Designing a minibinder against translation initiation factor IF-1

The starting design is a 65-residue minibinder that lays two helices against bacterial translation initiation factor IF-1. Every structure and binding outcome here comes from prediction, and none from measurement.

Target sequence: MVVHLEGLMAKEENVEMQGTVLETLPNTVFRVELENGHVITAHISGKMRKNYIRILTGDKVTVELTTYDTEKGRITFRSR

Starting design: GKSKKQLFDEAFDDLLAFHEEADRLLKAGGLSEEEERRIYAENDRKYLIADKGWDEMLEEMRALQ

Predicted complex (target, then binder):
């Protein structure tokens, strides 16, 4: 229905994908393997950092991506 | 002026380059406590610029719709 089209609007500018953290670079930047096998470099979101969310190798994460660049993203959520 | 995408890319690349140098220096050892503290503070400053730049880039992209 019309409500379902709101998800399509989000796809134009940013996309959320799941990934697994491959490597932690000091503090705030991570290599993440996405569910499609692509490896990107992502920084942790300011919100997660303010809440002292610690991200380790092997953690499952949600990554915010843009259509502008397939190699950079922002981690917005951590699941275990 | 530069687009928000260009500003973000510059901030992110600067953060990554600083991370690589900082990691190398910290692992090599021999830094004073003051030098280490300055490295962490500089990293934090670059991180904040990049994270804000990401938000501004998304705002620009949404506004262009």
């Amino acid at each position: 229905m019309v409500v379902h089209l709101e998800g399509l609007m989000a796809k134009e500018e940013n996309v959320e994908m799941q990934g697994t953290v491959l490597e932690t670079l000091p503090n705030t930047v991570f290599r993440v393997e996405l569910e499609n096998g692509h490896v990107i470099t992502a920084h942790i979101s300011g919100k997660m950092r303010k809440n002292y969310i610690r991200i380790l190798t092997g953690d499952k994460v949600t990554v915010e991506l843009t259509t502008y660049d397939t190699e950079k993203g922002r981690i917005t959520f951590r699941s275990r | 002026g530069k687009s928000k995408k260009q500003l973000f890319d510059e901030a992110f690349d600067d953060l990554l380059a600083f991370h690589e140098e900082a990691d190398r220096l910290l692992k090599a050892g021999g830094l004073s406590e003051e030098e280490e503290r300055r490295i962490y503070a500089e990293n934090d400053r670059k991180y904040l610029i990049a994270d804000k730049g990401w938000d501004e880039m998304l705002e620009e992209m949404r506004a262009l719709q």

On the binder's first helix, Phe8, Phe12, Leu15 and Leu16 cover a patch formed by target strand residues Val29, Thr41, His43 and Lys72. On the second, Tyr47 hydrogen-bonds to the target backbone from Ile44 to Gly46, while Trp54 lies against the strands around target His43 and Glu64. Several binder aspartates pair with the target's Arg49, Lys72 and Arg74. Each variant is compared with the parent sequence, meaning the best design up to that point, and all substitutions are in the binder.

1. Glutamate in place of Asp9 is predicted to be unfavorable for binding. Asp9, on the first helix, forms a salt bridge with target Lys72 while sitting near the like charge of target Asp69. Glutamate keeps the charge and adds one carbon, yet the variant has no reliably modelled pose, so the cause is unclear. Asp9 stays.

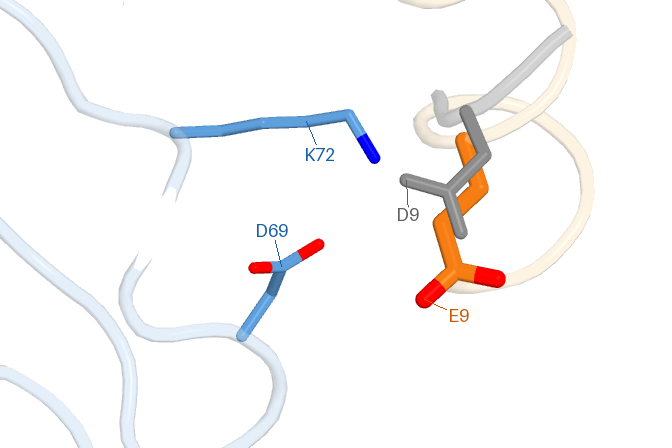
Glutamate in place of Asp9 near target Asp69 and Lys72, with the old side chain gray, the new one orange and target residues blue. In every panel, a dashed line is a polar contact in that particular model; the text follows the consensus of the predictions, so the two can differ.

2. With asparagine in place of Asp23, the binder is predicted to outbind the parent sequence. This first-helix aspartate only grazes target Pro26, and asparagine lightly brushes both Leu25 and Pro26. Elsewhere, binder His19 gains a hydrogen bond to the backbone of target Val29 and binder Asn43 gains one to target Thr28, while binder Leu16 leaves Val29. A neutral amide may settle more easily beside this nonpolar patch. The substitution is carried forward.

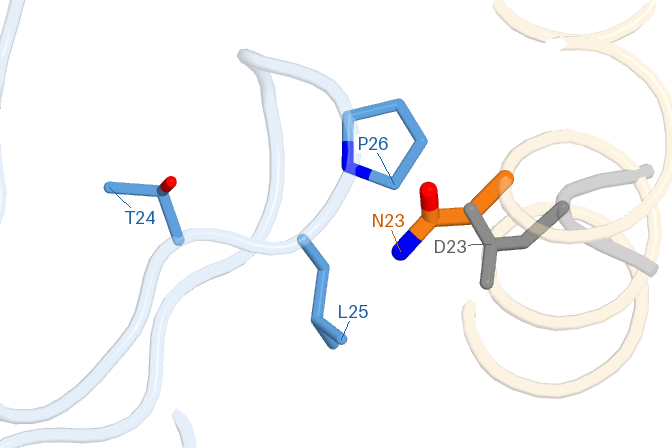
Asparagine in place of Asp23, with target Thr24, Leu25 and Pro26.

3. When introduced together, aspartate in place of Phe8 and phenylalanine in place of Trp54 greatly impair predicted binding. In the parent sequence, Phe8 rests on target His43 and Lys72. Trp54 meets target His43, Glu64 to Thr66 and Lys72 to Arg74, and hydrogen-bonds to Glu64. The variant cannot be placed with confidence. Losing aromatic surface and the indole's hydrogen-bond donor is a plausible cause, but neither substitution can be blamed alone, and both are dropped.

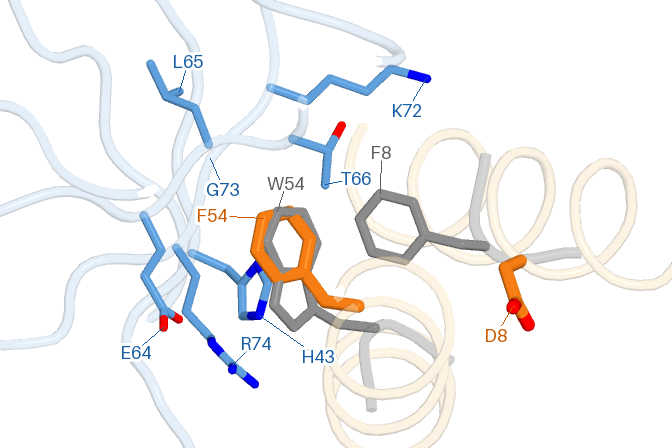
Aspartate in place of Phe8 and phenylalanine in place of Trp54, with target residues including His43, Glu64 and Lys72.

4. The predicted effect of arginine in place of Trp54 is strongly unfavorable. Arginine hydrogen-bonds to target His43 and the backbone of Lys72 and Gly73, but gives up the contacts with Glu64 to Thr66 and brings a positive charge close to target Arg74. Binder Phe8, Asp51 and Met61 also lose contacts. The new polar bonds apparently cannot replace a broad, flat ring, and Trp54 is retained.

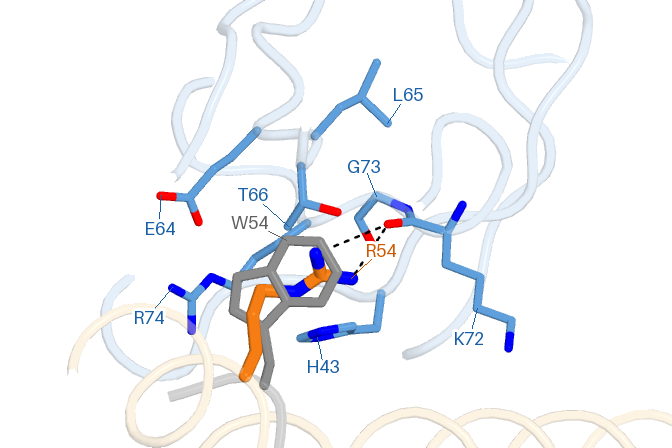
Arginine in place of Trp54, with target residues including His43, Glu64, Gly73 and Arg74.

5. With tyrosine in place of Asn43, the binder is expected to fall far short of the parent sequence. This second-helix position keeps its hydrogen bond to target Thr28 and adds packing against Pro26 and Thr28. However, binder His19 loses its hold on target Val29. The larger ring may disturb the seating of the neighboring helix, so a local gain in contact can mislead. Asn43 stays.

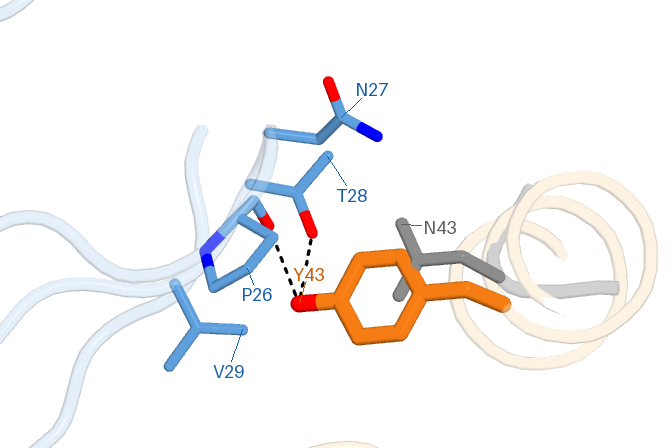
Tyrosine in place of Asn43, with target Pro26, Asn27, Thr28 and Val29.

6. When introduced into this binder, lysine in place of Glu33 and alanine in place of Glu59 improve predicted binding. Neither second-helix position makes a lasting contact with the target before or after, so contacts do not explain the gain. Reduced negative charge or altered helix stability might contribute. Both are carried forward, with their separate effects unknown.

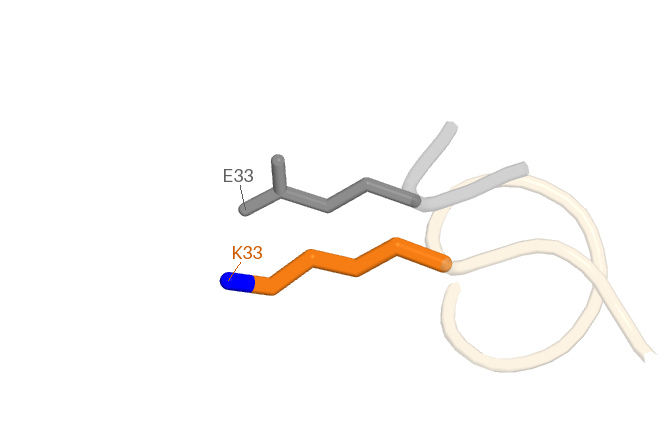
Lysine in place of Glu33, with no target residue near enough to be drawn.

7. Aspartate in place of Leu26 is computed to be highly unfavorable for binding. Leucine, late in the first helix, lies against target Leu25, whereas aspartate finds no steady partner. Binder Ala22 and Asn43 also come away from target Pro26, although binder Leu16 regains target Val29. A charged group probably suits this hydrophobic edge poorly, and Leu26 is kept.

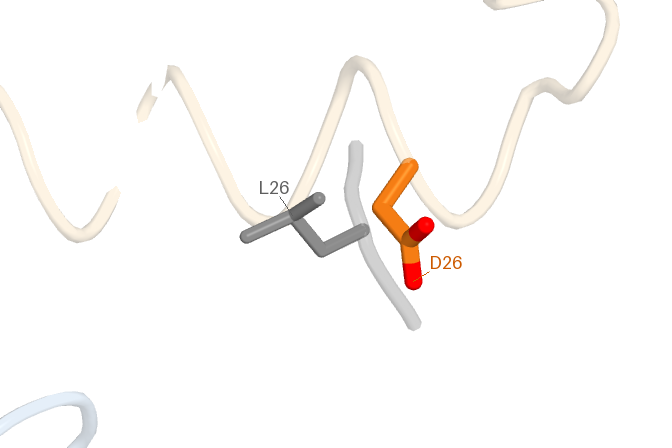
Aspartate in place of Leu26, with the old binder overlaid on the new pose and no target residue close enough to draw.

8. With tryptophan in place of Asp9 and valine in place of Leu26, the binder is predicted to underperform the parent sequence by a wide margin. The original residues supply a salt bridge to target Lys72 and packing against target Leu25, respectively. No dependable pose emerges for the variant, so the damage cannot be traced to either site. Neither substitution is kept.

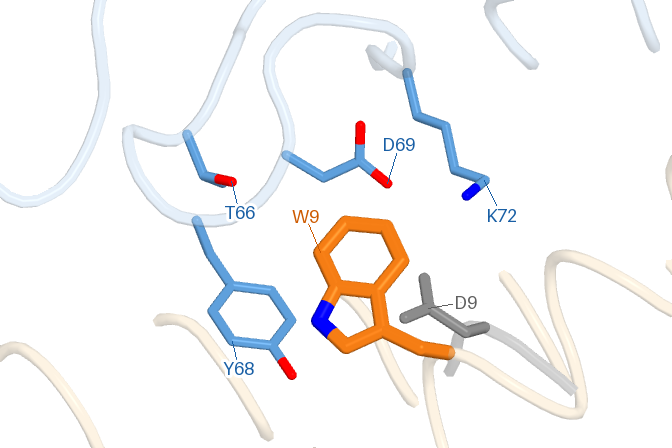
Tryptophan in place of Asp9, with target Thr66, Tyr68, Asp69 and Lys72.

9. When placed in the second helix, alanine in place of Asp44 impairs modelled binding. Aspartate forms a salt bridge with target Arg49, which the small, uncharged alanine hardly reaches. The missing charge pair is the likely cost, and Asp44 remains.

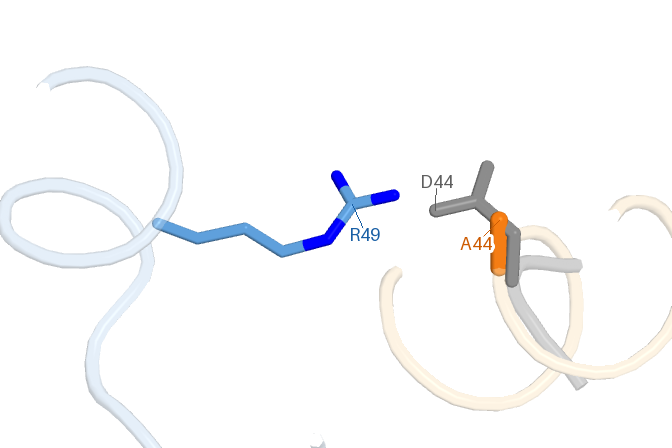
Alanine in place of Asp44, with target Arg49.

10. The combined effect of serine in place of Asp51 and glutamine in place of Arg62 is predicted to be unfavorable. On the second helix, Asp51 hydrogen-bonds to target His43 and the Gly46 backbone and pairs with Arg74, while serine merely skims His43. Further along, Arg62 forms a salt bridge with target Glu13, while glutamine only brushes Asn14. Contacts with target Pro26 and Val29 are lost too. Either substitution could be responsible, and both are discarded.

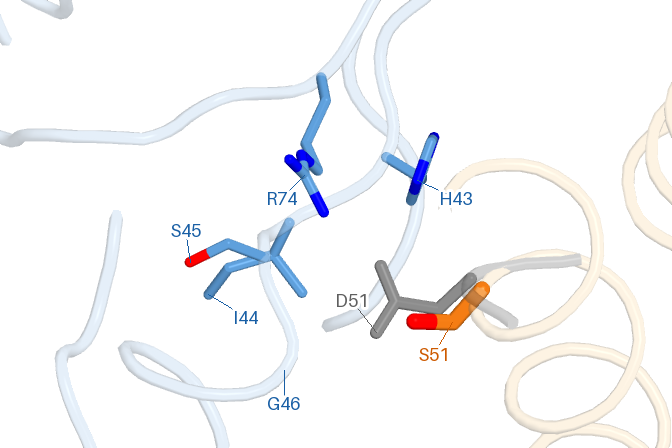
Serine in place of Asp51, with target His43 to Gly46 and Arg74.

11. With aspartate back in place of Asn23, the binder is expected to do far worse than the parent sequence. Asn23 by now hydrogen-bonds to the backbone of target Leu25, whereas aspartate holds no stable contact. Binder Ala22 and Asn43 lose target Pro26, and contacts gained by binder Lys5 and Leu16 evidently do not compensate. Asparagine's side chain can donate a hydrogen bond and a carboxylate cannot, which may help explain the preference. Asn23 stays.

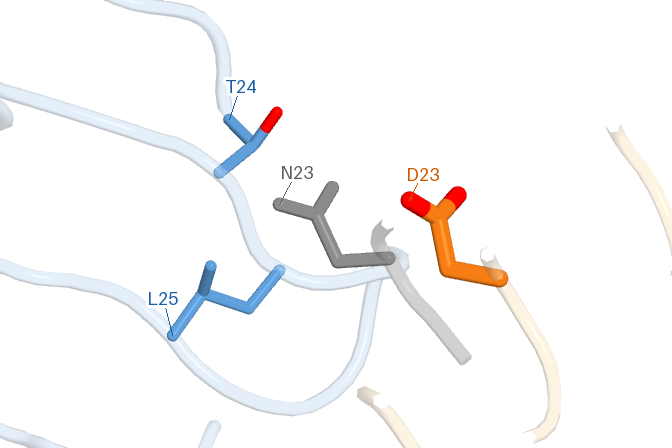
Aspartate in place of Asn23, with target Thr24 and Leu25.

12. When introduced into this binder, phenylalanine in place of Leu48 weakens predicted binding. This second-helix leucine has no consistent target contact, and the new ring only just reaches target Arg49. The contacts offer no clear explanation, and Leu48 is retained.

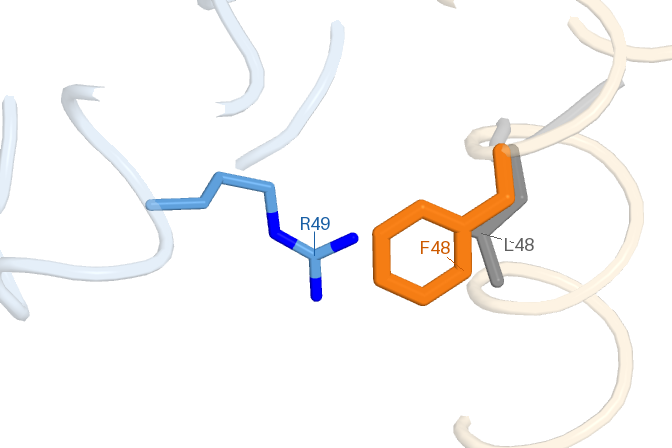
Phenylalanine in place of Leu48, with target Arg49.

13. Glutamine in place of Asp51 has an unfavorable effect on computed binding. Glutamine still leans on target His43, but the hydrogen bonds to His43 and Gly46 and the salt bridge to Arg74 disappear. This single substitution suggests that the site needs aspartate's charge and perhaps its short reach. Asp51 remains.

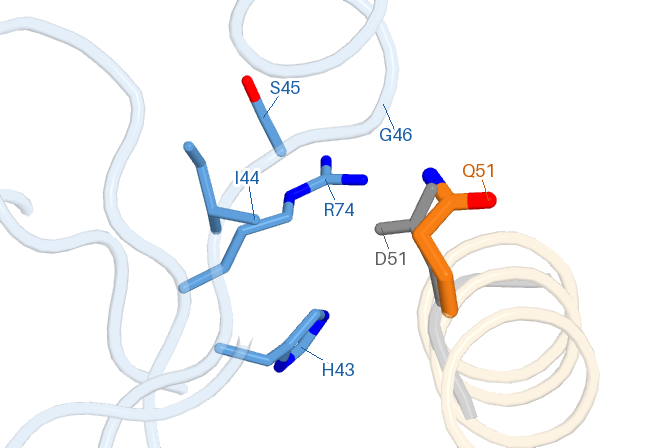
Glutamine in place of Asp51, with target His43 to Gly46 and Arg74.

14. With aspartate in place of Trp54, the binder is predicted to trail far behind the parent sequence, and its position on the target becomes uncertain. Aspartate is too small to cover the surface that tryptophan spans between target His43, Glu64 and Arg74. Since both charges fare badly here, the loss of the ring is probably the shared problem. Trp54 is kept.

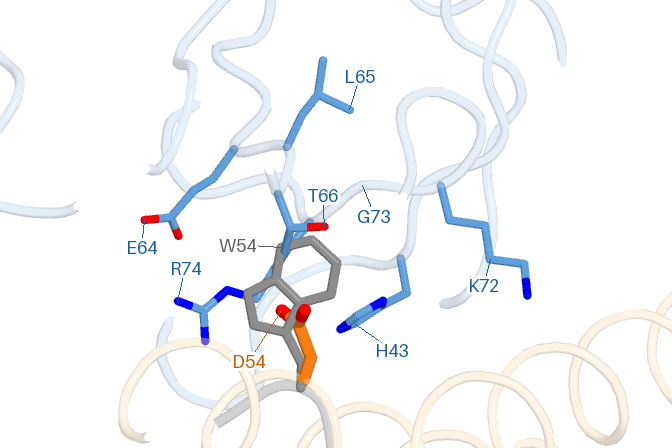
Aspartate in place of Trp54, with target residues including His43, Glu64, Lys72 and Arg74.

15. When placed in the first helix, serine in place of His19 improves predicted binding. Histidine contacts target Thr24, Leu25, Pro26 and Val29 and hydrogen-bonds to the backbone of the last two. Serine keeps only the packing against Leu25 and Val29. Meanwhile, binder Glu20 gains a salt bridge with target Arg31 and binder Tyr40 meets target Asn27, though binder Asn43 leaves Pro26. The smaller side chain may let the helices settle into a fit worth more than the lost bonds. Ser19 is carried forward.

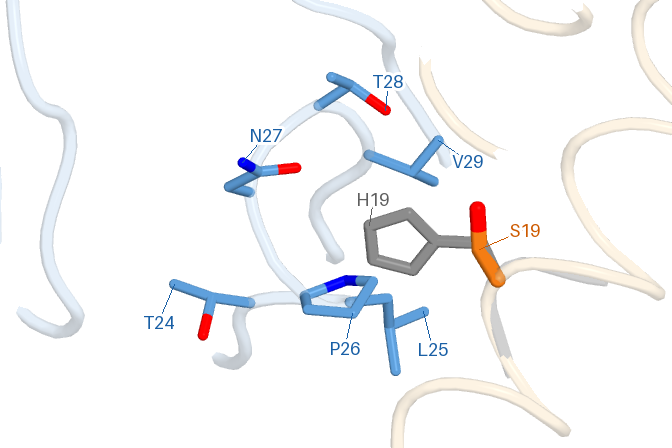
Serine in place of His19, with target residues Thr24 to Val29.

16. Phenylalanine in place of Leu15 is predicted to be very unfavorable for binding. Leucine rests on target Val29, whereas the ring meets Asn27 instead. Along the same helix, binder Leu16, Ser19 and Glu20 lose their contacts with target Thr41, Leu25 and Arg31, respectively. The extra bulk seems to shift the first helix, and Leu15 stays.

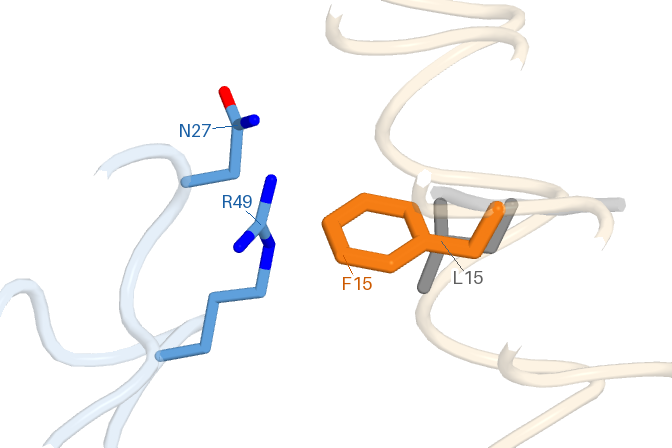
Phenylalanine in place of Leu15, with target Asn27 and Arg49 and the old binder overlaid on the new pose.

17. With glycine in place of Leu16 and isoleucine in place of Ser19, the binder is expected to bind much less well than the parent sequence. Glycine gives up leucine's contact with target Thr41, and isoleucine touches target Pro26 and Val29 where serine touches Leu25 and Val29. Binder Asn23, Leu26 and Tyr40 also lose their packing. Glycine may loosen the first helix and isoleucine may crowd the interface, but the effects cannot be separated. Neither is kept.

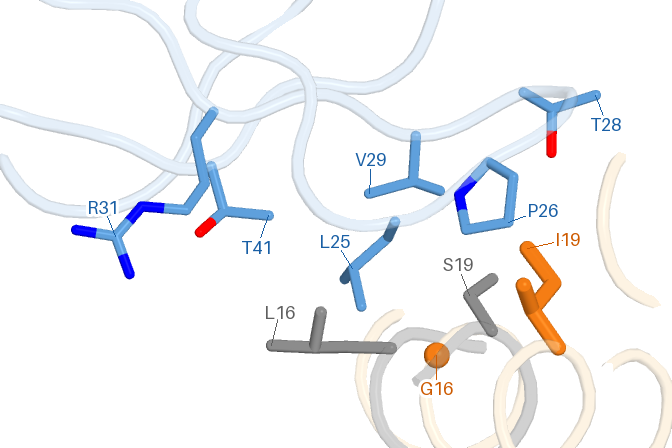
Glycine in place of Leu16 and isoleucine in place of Ser19, with target residues including Leu25, Pro26, Val29 and Thr41.

The best design overall comes from variant 15 and is predicted to bind far better than the start, with a confidently modelled interface. It carries serine in place of His19, asparagine in place of Asp23, lysine in place of Glu33 and alanine in place of Glu59.

Final design: GKSKKQLFDEAFDDLLAFSEEANRLLKAGGLSKEEERRIYAENDRKYLIADKGWDEMLAEMRALQ

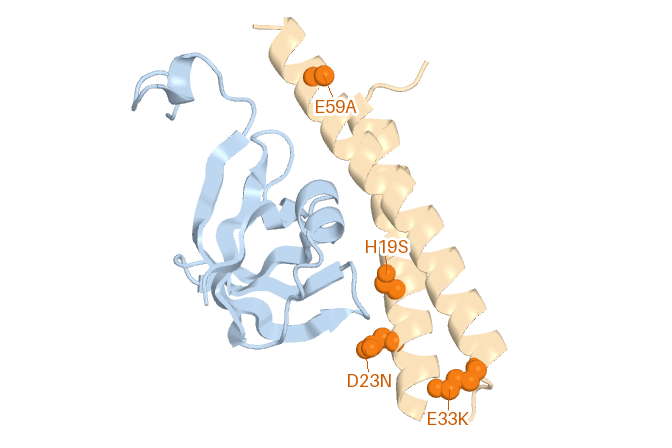
The whole final complex, with the target pale blue, the binder pale orange and side chains that differ from the start as orange spheres.

Against IF-1, the predictions favor tryptophan at binder position 54, spread across the strands around target His43 and Glu64. They also favor aspartates at 51, 44 and 9, facing target Arg74, Arg49 and Lys72. Binder Phe8, Phe12 and Tyr47 sit in both the starting and final interfaces, though none is tested alone.

Along target Leu25 to Val29, the predictions favor uncharged side chains of modest size: leucine at binder positions 15 and 26, serine at 19 and asparagine at 23 and 43. Away from the interface, binder Lys33 and Ala59 are favored as a pair. The predictions argue against aspartate at 23 or 26, aromatic rings at 15, 43 or 48, a charged residue at 54, and removing the charge at 44 or 51.